The surface this antibody covers is a patch of strands and neighbouring loops on a DUF5334 family protein from Pseudomonas. It offers exposed backbone, several hydrophobic side chains and a scattering of charged ones.

The target sequence is: MRGFFMGNRHPSESDAMRAALLFTLLLSGPALAWEGHDQQSKTNVDIDRGTMIKSGETIRFYDYAAGEYRNARIIAVSFRKGLMDIEVHDESSGQPRTLVMQR

The starting antibody Fv is: VH: EVQLVQSGAEVKKPGESLKISCKGSGYTFTDDYIGWVRQMPGKGLEWMGDIFPGNSRTTYSEKFKVQVTISADKSISTAYLQWSSLKASDTAMYYCARLHFGGFDGDENYLDYWGQGTLVTVSS VL: DIVMTQTPLSLSVTPGQPASISCRSSQSLVDSDGNSYLHWYLQKPGQSPQLLIYKASKRHSGVPDRFSGSGSGTDFTLKISRVEAEDVGVYYCSQGYDQPFTFGQGTKVEIK

Predicted structure:
Amino acid sequence: MRGFFMGNRHPSESDAMRAALLFTLLLSGPALAWEGHDQQSKTNVDIDRGTMIKSGETIRFYDYAAGEYRNARIIAVSFRKGLMDIEVHDESSGQPRTLVMQR
Amino acid sequence: EVQLVQSGAEVKKPGESLKISCKGSGYTFTDDYIGWVRQMPGKGLEWMGDIFPGNSRTTYSEKFKVQVTISADKSISTAYLQWSSLKASDTAMYYCARLHFGGFDGDENYLDYWGQGTLVTVSS
Amino acid sequence: DIVMTQTPLSLSVTPGQPASISCRSSQSLVDSDGNSYLHWYLQKPGQSPQLLIYKASKRHSGVPDRFSGSGSGTDFTLKISRVEAEDVGVYYCSQGYDQPFTFGQGTKVEIK
């Protein structure tokens, strides 16, 4: 995980300090996104990098079609053609979904 | 201490059915996969498939998909490998192993503890 | 299927000398974050396989530090810095990158 930092003006200036704090929110250091899509709908999803992947456990993913984070319980994981298929129970919709994640 | 204890050696004839077992202890059986690996006499290792006992989800190698059934009974911490009709070419050593599956971003998937093996001999 | 090729297939070593085993895969086993899905197992005579090295270079619990793994992409190496009598057996590399998971054909290590 990388942190984001706002650029600084002169450190002795209080306006520069406020601007520096805001700048850190704009750049690089987000939780890195692990990119993928829903197998059926083809809509994009993201999982935060560093997420523990284990069958039976619950993860959080960002659903671009819904515009929100969702919790999902992992049912099964499989590997094909350099991709990872994560079958989940989406706790918001109550539906099974397969998240096809980039490797 | 993680242990996988397999059922004993079998001598069978072609056409007979067989179910061999693998009992896990020393860990929460429903938390990890059990994989099955074949070793033909004098040959290397072949992954046959696996099961997650927590929900009974199975994955098979295409080579073995119609030849065997993988199952588990989580109430007795036991996984099974089963044939409905054995062939002479099924003569081999069969291992169960715990497939560690996890890690951050799913980066861990290896067979960390193995059973002692079950020798299956199929001959007329 | 990803084909795993080991060389040599047989190795005779004087006790106390180093040994090196090569494993090559038909496709890269490394993801975009640099994680290697390459593992090494040892099957001692009359025993079941045991995990030695996972993720190319990480020693499994209880494995002596004379065993080390290295490599990336499609080329991987297992080294034994000083071979002991208890190290005899067949060494297998294995990939966990794509199902079906596959093994190399094995390298038999014996003492001469």

Residues are numbered sequentially along each chain, without an antibody numbering scheme. All structures and binding outcomes here come from computation, and none has been measured.

At the start, the heavy-chain CDR-H3 loop lies along target R49 to I53 and reaches target V77 and F79. The light-chain CDR-L3 loop follows target S78 to G82 and, with CDR-L1, meets target R103. Each trial is made from and compared with the current lead, which at first is the starting design.

What happens with heavy-chain G106R + light-chain Y37L? The variant is predicted to bind far worse. The glycine only grazes target T51, I53, F79 and M84, while the tyrosine rests against target R103. The variant cannot be placed reliably on the target, so any reason is an inference: arginine may not fit where there was no side chain, or leucine may not replace the ring.

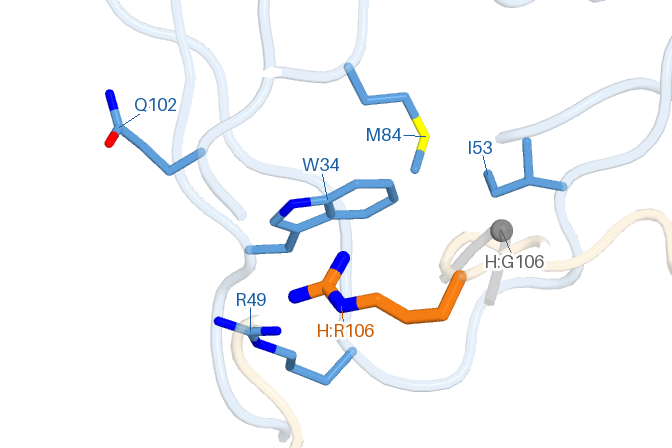
Heavy-chain G106R is overlaid on the earlier pose near target W34, R49, I53 and M84, with the old residue gray, the new one orange and the target blue. Only one of the repeated predictions is pictured each time, with dashes for its possible hydrogen bonds; some don't hold up in repeat predictions, and the text doesn't count them.

How does heavy-chain F52R + heavy-chain D105Y fare? It is expected to reduce affinity sharply. The phenylalanine touches target S55, and the aspartate lies against target W34 and R49 while hydrogen bonding to the backbone of G50 and T51. No dependable structure emerges, but a bulky tyrosine could disturb those bonds, and the new arginine may share the blame.

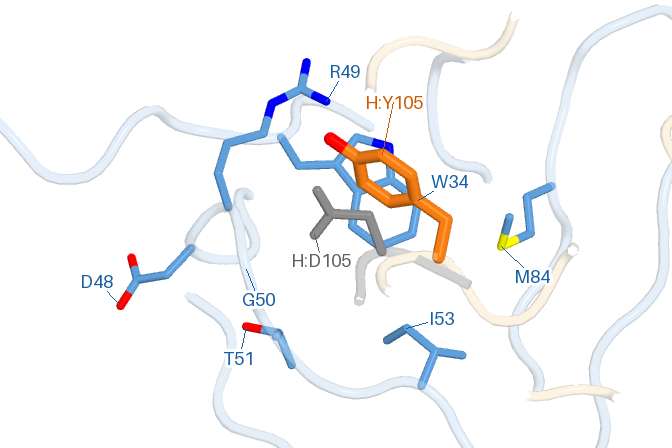
Heavy-chain D105Y is laid onto the earlier pose beside target W34, R49, G50 and T51.

What does heavy-chain Y33F + light-chain Q99T do? The predicted effect is strongly negative. The tyrosine hydrogen bonds to target S55, and phenylalanine lacks its hydroxyl. The glutamine lies along target S78 and F79 and bonds to the F79 backbone, a fit that short, branched threonine may not reproduce. The new pose is uncertain, and the two effects cannot be separated.

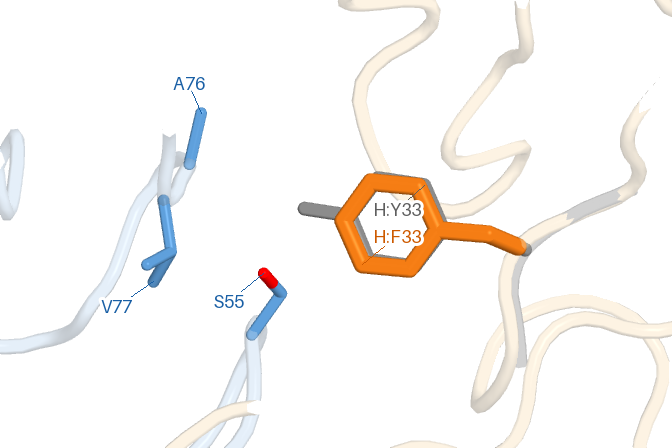
Heavy-chain Y33F is superimposed on the earlier pose with target S55, A76 and V77.

And light-chain Y97F + light-chain Q99Y? This pair is predicted to bind much worse. Light-chain Y97 contacts target G82 and R103, bonding to the latter through its own backbone, which phenylalanine could also do. Replacing the slender glutamine beside target F79 with a ring seems the greater disturbance, though no trustworthy pose confirms it.

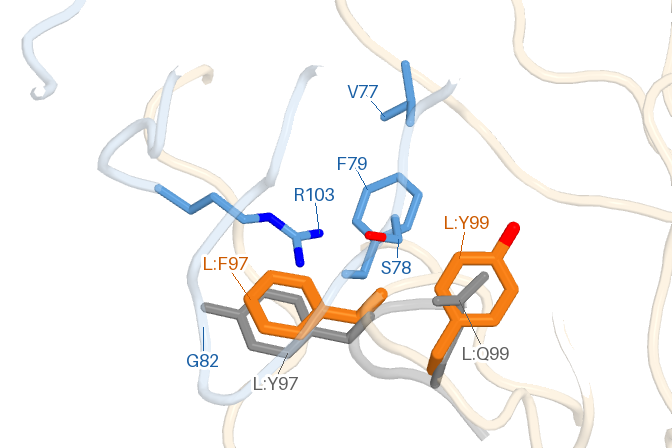
Light-chain Y97F and Q99Y are overlaid on the earlier pose near target S78, F79, G82 and R103.

What follows from light-chain D98A alone? It is expected to reduce affinity greatly. The aspartate sits against target R80 and K81, hydrogen bonds to the backbone of K81 and G82, and forms a salt bridge with target R103. The variant's placement is unresolved, but alanine has no carboxylate, and the loss of this polar network is the likely cause.

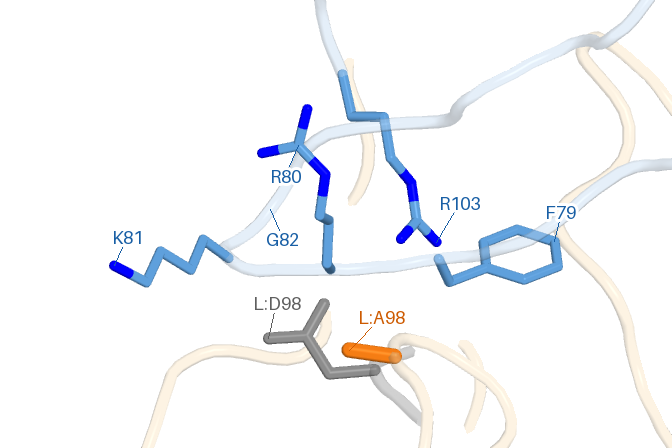
Light-chain D98A is set on the earlier pose among target R80, K81, G82 and R103.

How does heavy-chain N55S + light-chain Q99R compare? It is predicted to bind far worse. The asparagine hydrogen bonds to the backbone of target I75, as the glutamine does to that of target F79. Serine is shorter than the residue it replaces, and arginine is longer and charged. Without a reliable model of the complex, either could be responsible.

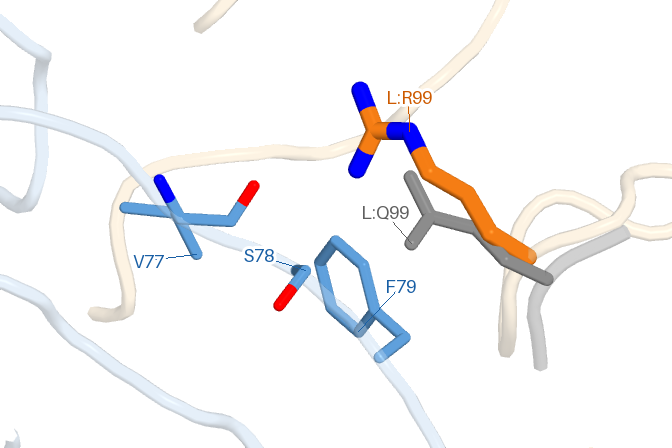
Light-chain Q99R is laid onto the earlier pose alongside target V77, S78 and F79.

What if the pairing is heavy-chain T28K + light-chain Q99R? The predicted effect is negative. The threonine has no consistent contact with the target, so suspicion falls on losing the glutamine at target S78 and F79. That remains an inference, since the pose is uncertain and the arginine is not tested alone.

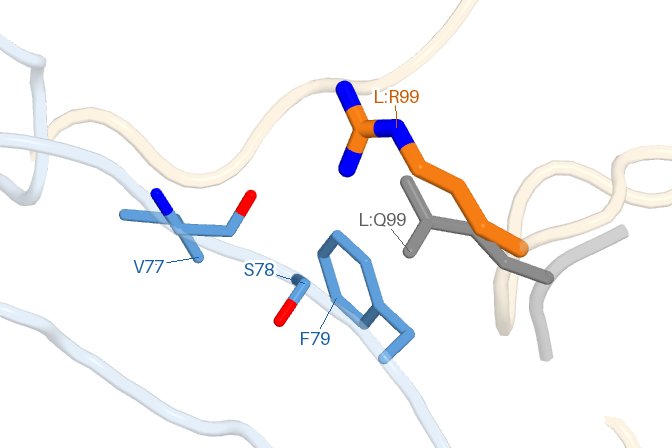
Target V77, S78 and F79 are drawn with light-chain Q99R, overlaid on the earlier pose.

What comes of heavy-chain N55S + heavy-chain F104L? The variant is predicted to bind better. Serine keeps the hydrogen bond to the backbone of target I75 and also nestles against that residue. Leucine covers target G50 and M52 as phenylalanine did, and the backbone of heavy-chain D31 gains a bond to target K54. Neither mutation can take sole credit, and both are carried forward in the current lead. The serine's presence here also points to light-chain Q99R as the problem in their earlier pairing.

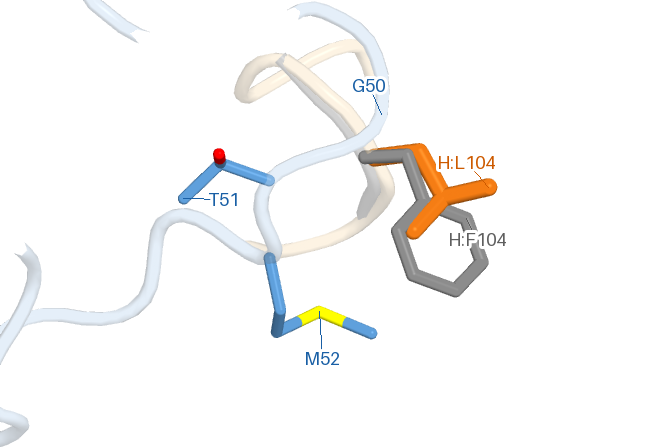
Heavy-chain F104L is shown with target G50, T51 and M52.

How does the current lead respond to light-chain Q99D? The mutation is expected to reduce affinity steeply. The glutamine's amide can donate a hydrogen bond to the backbone of target F79, whereas aspartate is shorter and cannot ordinarily donate one. No firm pose is available, but glutamine's combination of reach, shape and neutral amide plausibly explains why its replacements struggle.

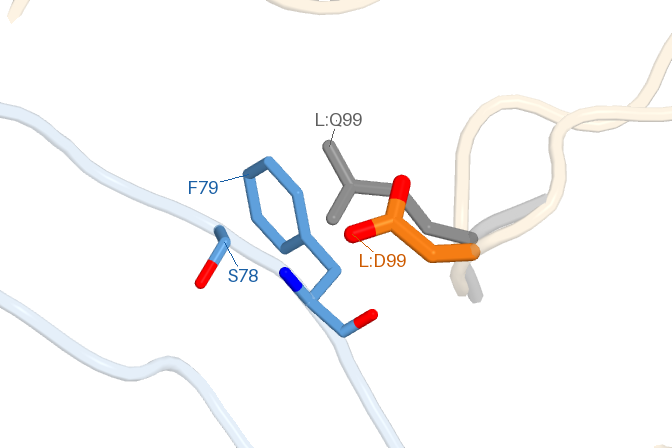
Light-chain Q99D is superimposed on the earlier pose next to target S78 and F79.

What about heavy-chain G102F? It is predicted to bind much worse. The glycine only brushes target M52 and I53, and the phenylalanine's contacts cannot be assigned with confidence. A light contact need not mean spare room: the ring may crowd the interface, or CDR-H3 may need a backbone shape that glycine adopts easily.

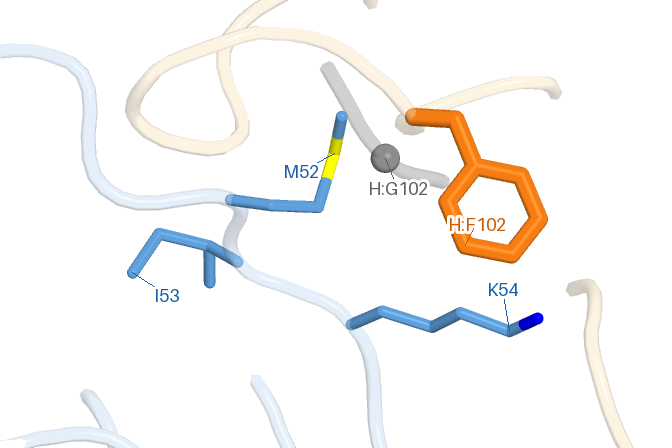
Heavy-chain G102F appears beside target M52, I53 and K54.

Where does heavy-chain F101D + light-chain K58N land? The predicted effect is strongly negative. The phenylalanine lies against hydrophobic target I53, V77 and F79, while the lysine makes no lasting target contact. The variant has no settled pose. Perhaps the ring's contacts are lost with nothing to compensate in this background, although the light-chain mutation could also act indirectly.

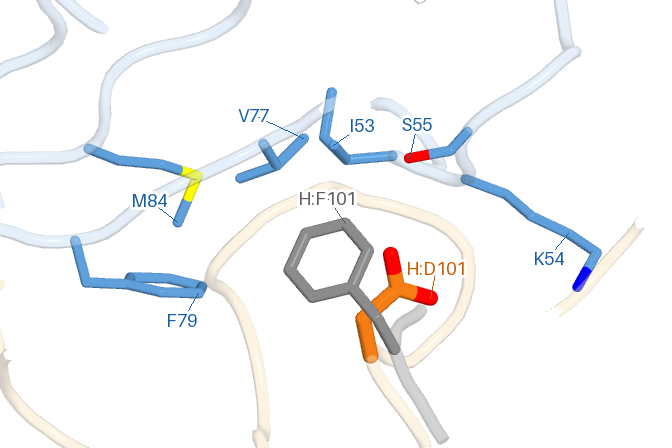
Heavy-chain F101D is overlaid on the earlier pose near target I53, K54, V77 and F79.

What is the effect of heavy-chain G106L + light-chain F101S? The pair is expected to reduce affinity greatly. The glycine skims target I53 and M84, and the light-chain phenylalanine leans on target F79. The new arrangement is unclear. Leucine may crowd the loop, as suspected for arginine there, and serine may leave target F79 less covered.

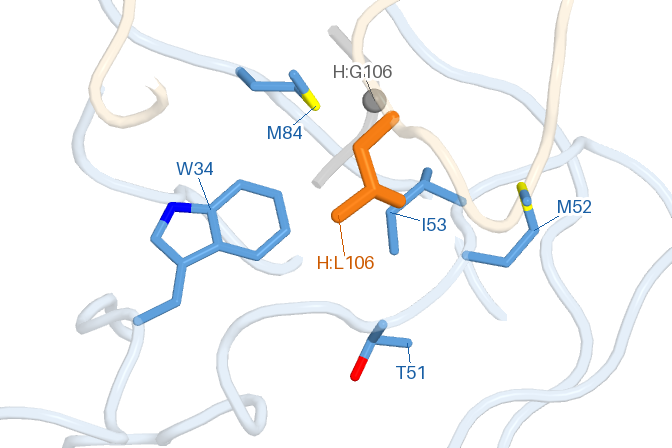
Heavy-chain G106L is set on the earlier pose among target W34, T51, I53 and M84.

How does heavy-chain N109A + light-chain Q99T turn out? It is predicted to bind far worse. Alanine still touches target F79, as asparagine did. Threonine retains a hydrogen bond to the F79 backbone, but loses glutamine's backbone-to-backbone bond and its close fit against target S78 and F79. Farther away, heavy-chain D31 loses its bond to target K54, and heavy-chain Y33 and F52 lose their packing against target S55 and G56, respectively. The pattern suggests that a change in CDR-L3 unsettles the wider interface, though the alanine may contribute.

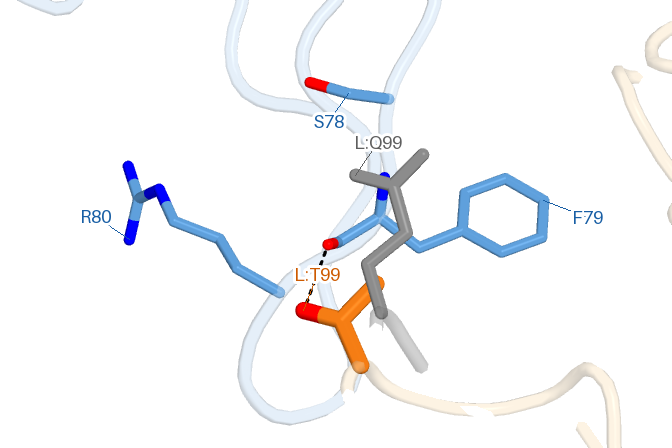
Light-chain Q99T is shown with target S78, F79 and R80.

What does heavy-chain S55K bring? The predicted effect is large and negative. The serine tucks against target I75 and bonds to its backbone, as the original asparagine also bonded. Lysine yields no dependable pose, and is probably too long for an interaction that short, neutral polar side chains can make.

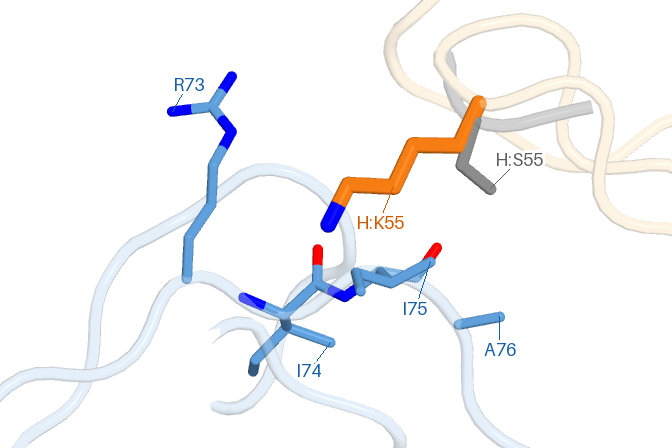
Heavy-chain S55K is laid onto the earlier pose beside target R73, I74, I75 and A76.

What happens with heavy-chain F101Q + light-chain S32R? The pair is expected to enhance affinity. Glutamine keeps the contact with target V77 and trades the ring's other hydrophobic contacts for hydrogen bonds to the backbone of target I53 and S55 and to the S55 side chain. Arginine keeps serine's backbone-to-backbone bond with target R103, loses its side-chain bond, and stretches against target W34 and R103, despite the like charge of target R49 nearby. Heavy-chain D105 gains a salt bridge to target R49 but leaves W34, and light-chain D31 loses contact with target R103. Either mutation may supply the gain, and both join the current lead.

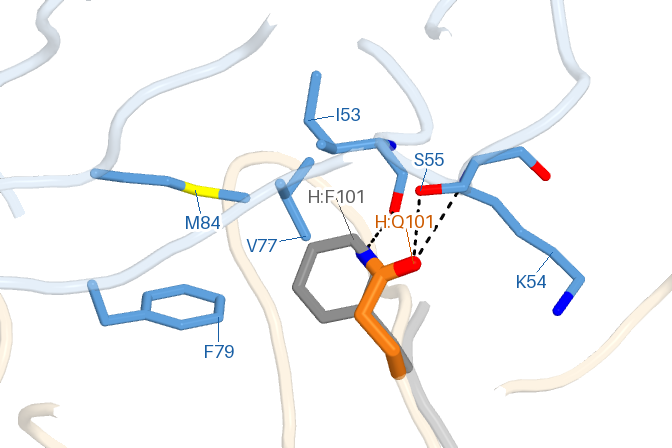
Heavy-chain F101Q appears among target I53, K54, S55, V77 and F79.

How does heavy-chain Q101D + light-chain Q99Y fare? It is predicted to bind much worse. Both glutamines hydrogen bond to target backbone, the heavy-chain one at I53 and S55 and the light-chain one at F79. The variant cannot be positioned with confidence, though light-chain Q99Y has now featured in separate pairs with large predicted losses.

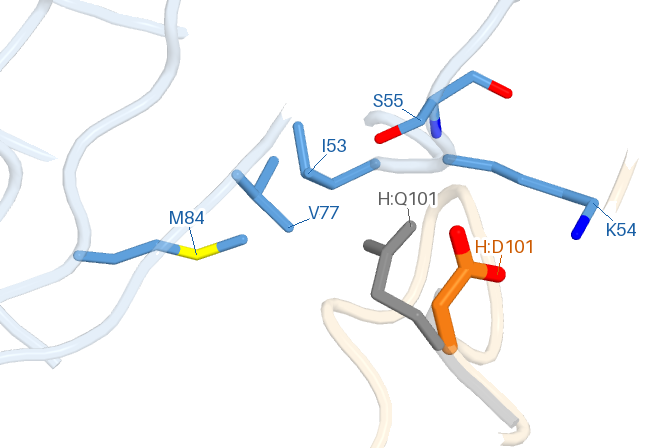
Heavy-chain Q101D is superimposed on the earlier pose with target I53, K54, S55 and V77.

And heavy-chain Q101D + heavy-chain L104T? Predicted binding is about unchanged, so the current lead stays. Aspartate gives up target I53 and V77, but keeps a bond to the backbone of target S55 and forms a salt bridge with target K54. Threonine touches target G50 without reaching M52, and heavy-chain D105 regains target W34. Gains and losses may cancel. Aspartate is therefore tolerable here, which implicates light-chain Q99Y in the previous trial and suggests that the earlier heavy-chain F101D result depends on its background or partner mutation.

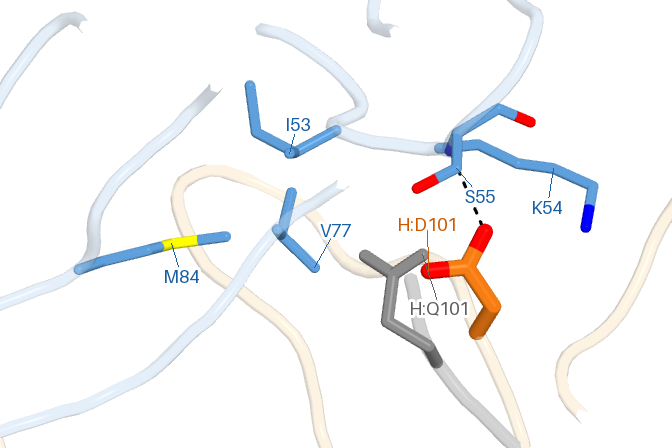
Heavy-chain Q101D is shown beside target I53, K54, S55 and V77.

What does light-chain Y97W do? The predicted effect is positive, and the mutation is kept. Like tyrosine, tryptophan rests against target G82 and R103 and bonds to R103 through its backbone. Heavy-chain Q101 shifts from target V77 toward K54 and S55, and heavy-chain D105 gains contact with target W34, while heavy-chain D31 and D32 lose their links to target K54. The larger ring may cover target R103 more fully, but the contacts do not clearly explain the gain.

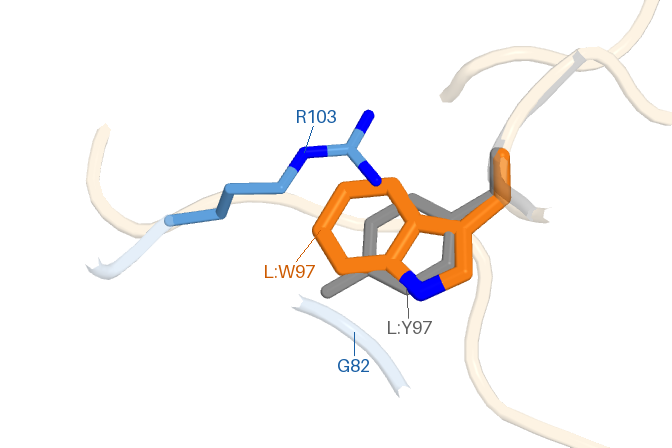
Light-chain Y97W is drawn with target G82 and R103.

The best design overall carries heavy-chain N55S + F101Q + F104L and light-chain S32R + Y97W, and is predicted to bind far better than the start.

Its sequence is: VH: EVQLVQSGAEVKKPGESLKISCKGSGYTFTDDYIGWVRQMPGKGLEWMGDIFPGSSRTTYSEKFKVQVTISADKSISTAYLQWSSLKASDTAMYYCARLHQGGLDGDENYLDYWGQGTLVTVSS VL: DIVMTQTPLSLSVTPGQPASISCRSSQSLVDRDGNSYLHWYLQKPGQSPQLLIYKASKRHSGVPDRFSGSGSGTDFTLKISRVEAEDVGVYYCSQGWDQPFTFGQGTKVEIK

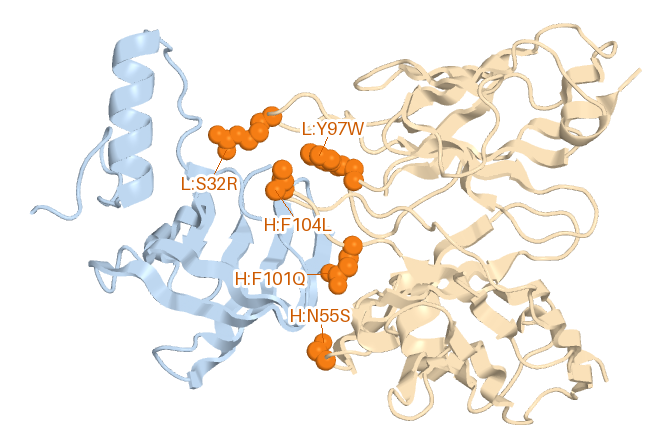
The whole final complex shows the target in pale blue and the binder in pale orange, with side chains that differ from the start as orange spheres.

For this target, the predictions favor a binder that hydrogen bonds to exposed backbone with side chains of suitable length. The clearest cases are light-chain Q99 along target S78 and F79, light-chain D98 at target K81, G82 and R103, and a small polar residue at heavy-chain position 55 against target I75. Heavy-chain Y33 and Q101 bond to target S55, and heavy-chain D105 engages target R49 to T51, though these positions are tested only in pairs.

Around those bonds, the predictions favor tryptophan at light-chain position 97 and, less certainly, leucine at heavy-chain position 104 over target G50 and M52, and arginine at light-chain position 32, which pairs with target E35 in the final model. They argue against replacing light-chain Q99, removing the carboxylate of light-chain D98, placing lysine at heavy-chain position 55, or adding bulk at heavy-chain G102 and probably G106.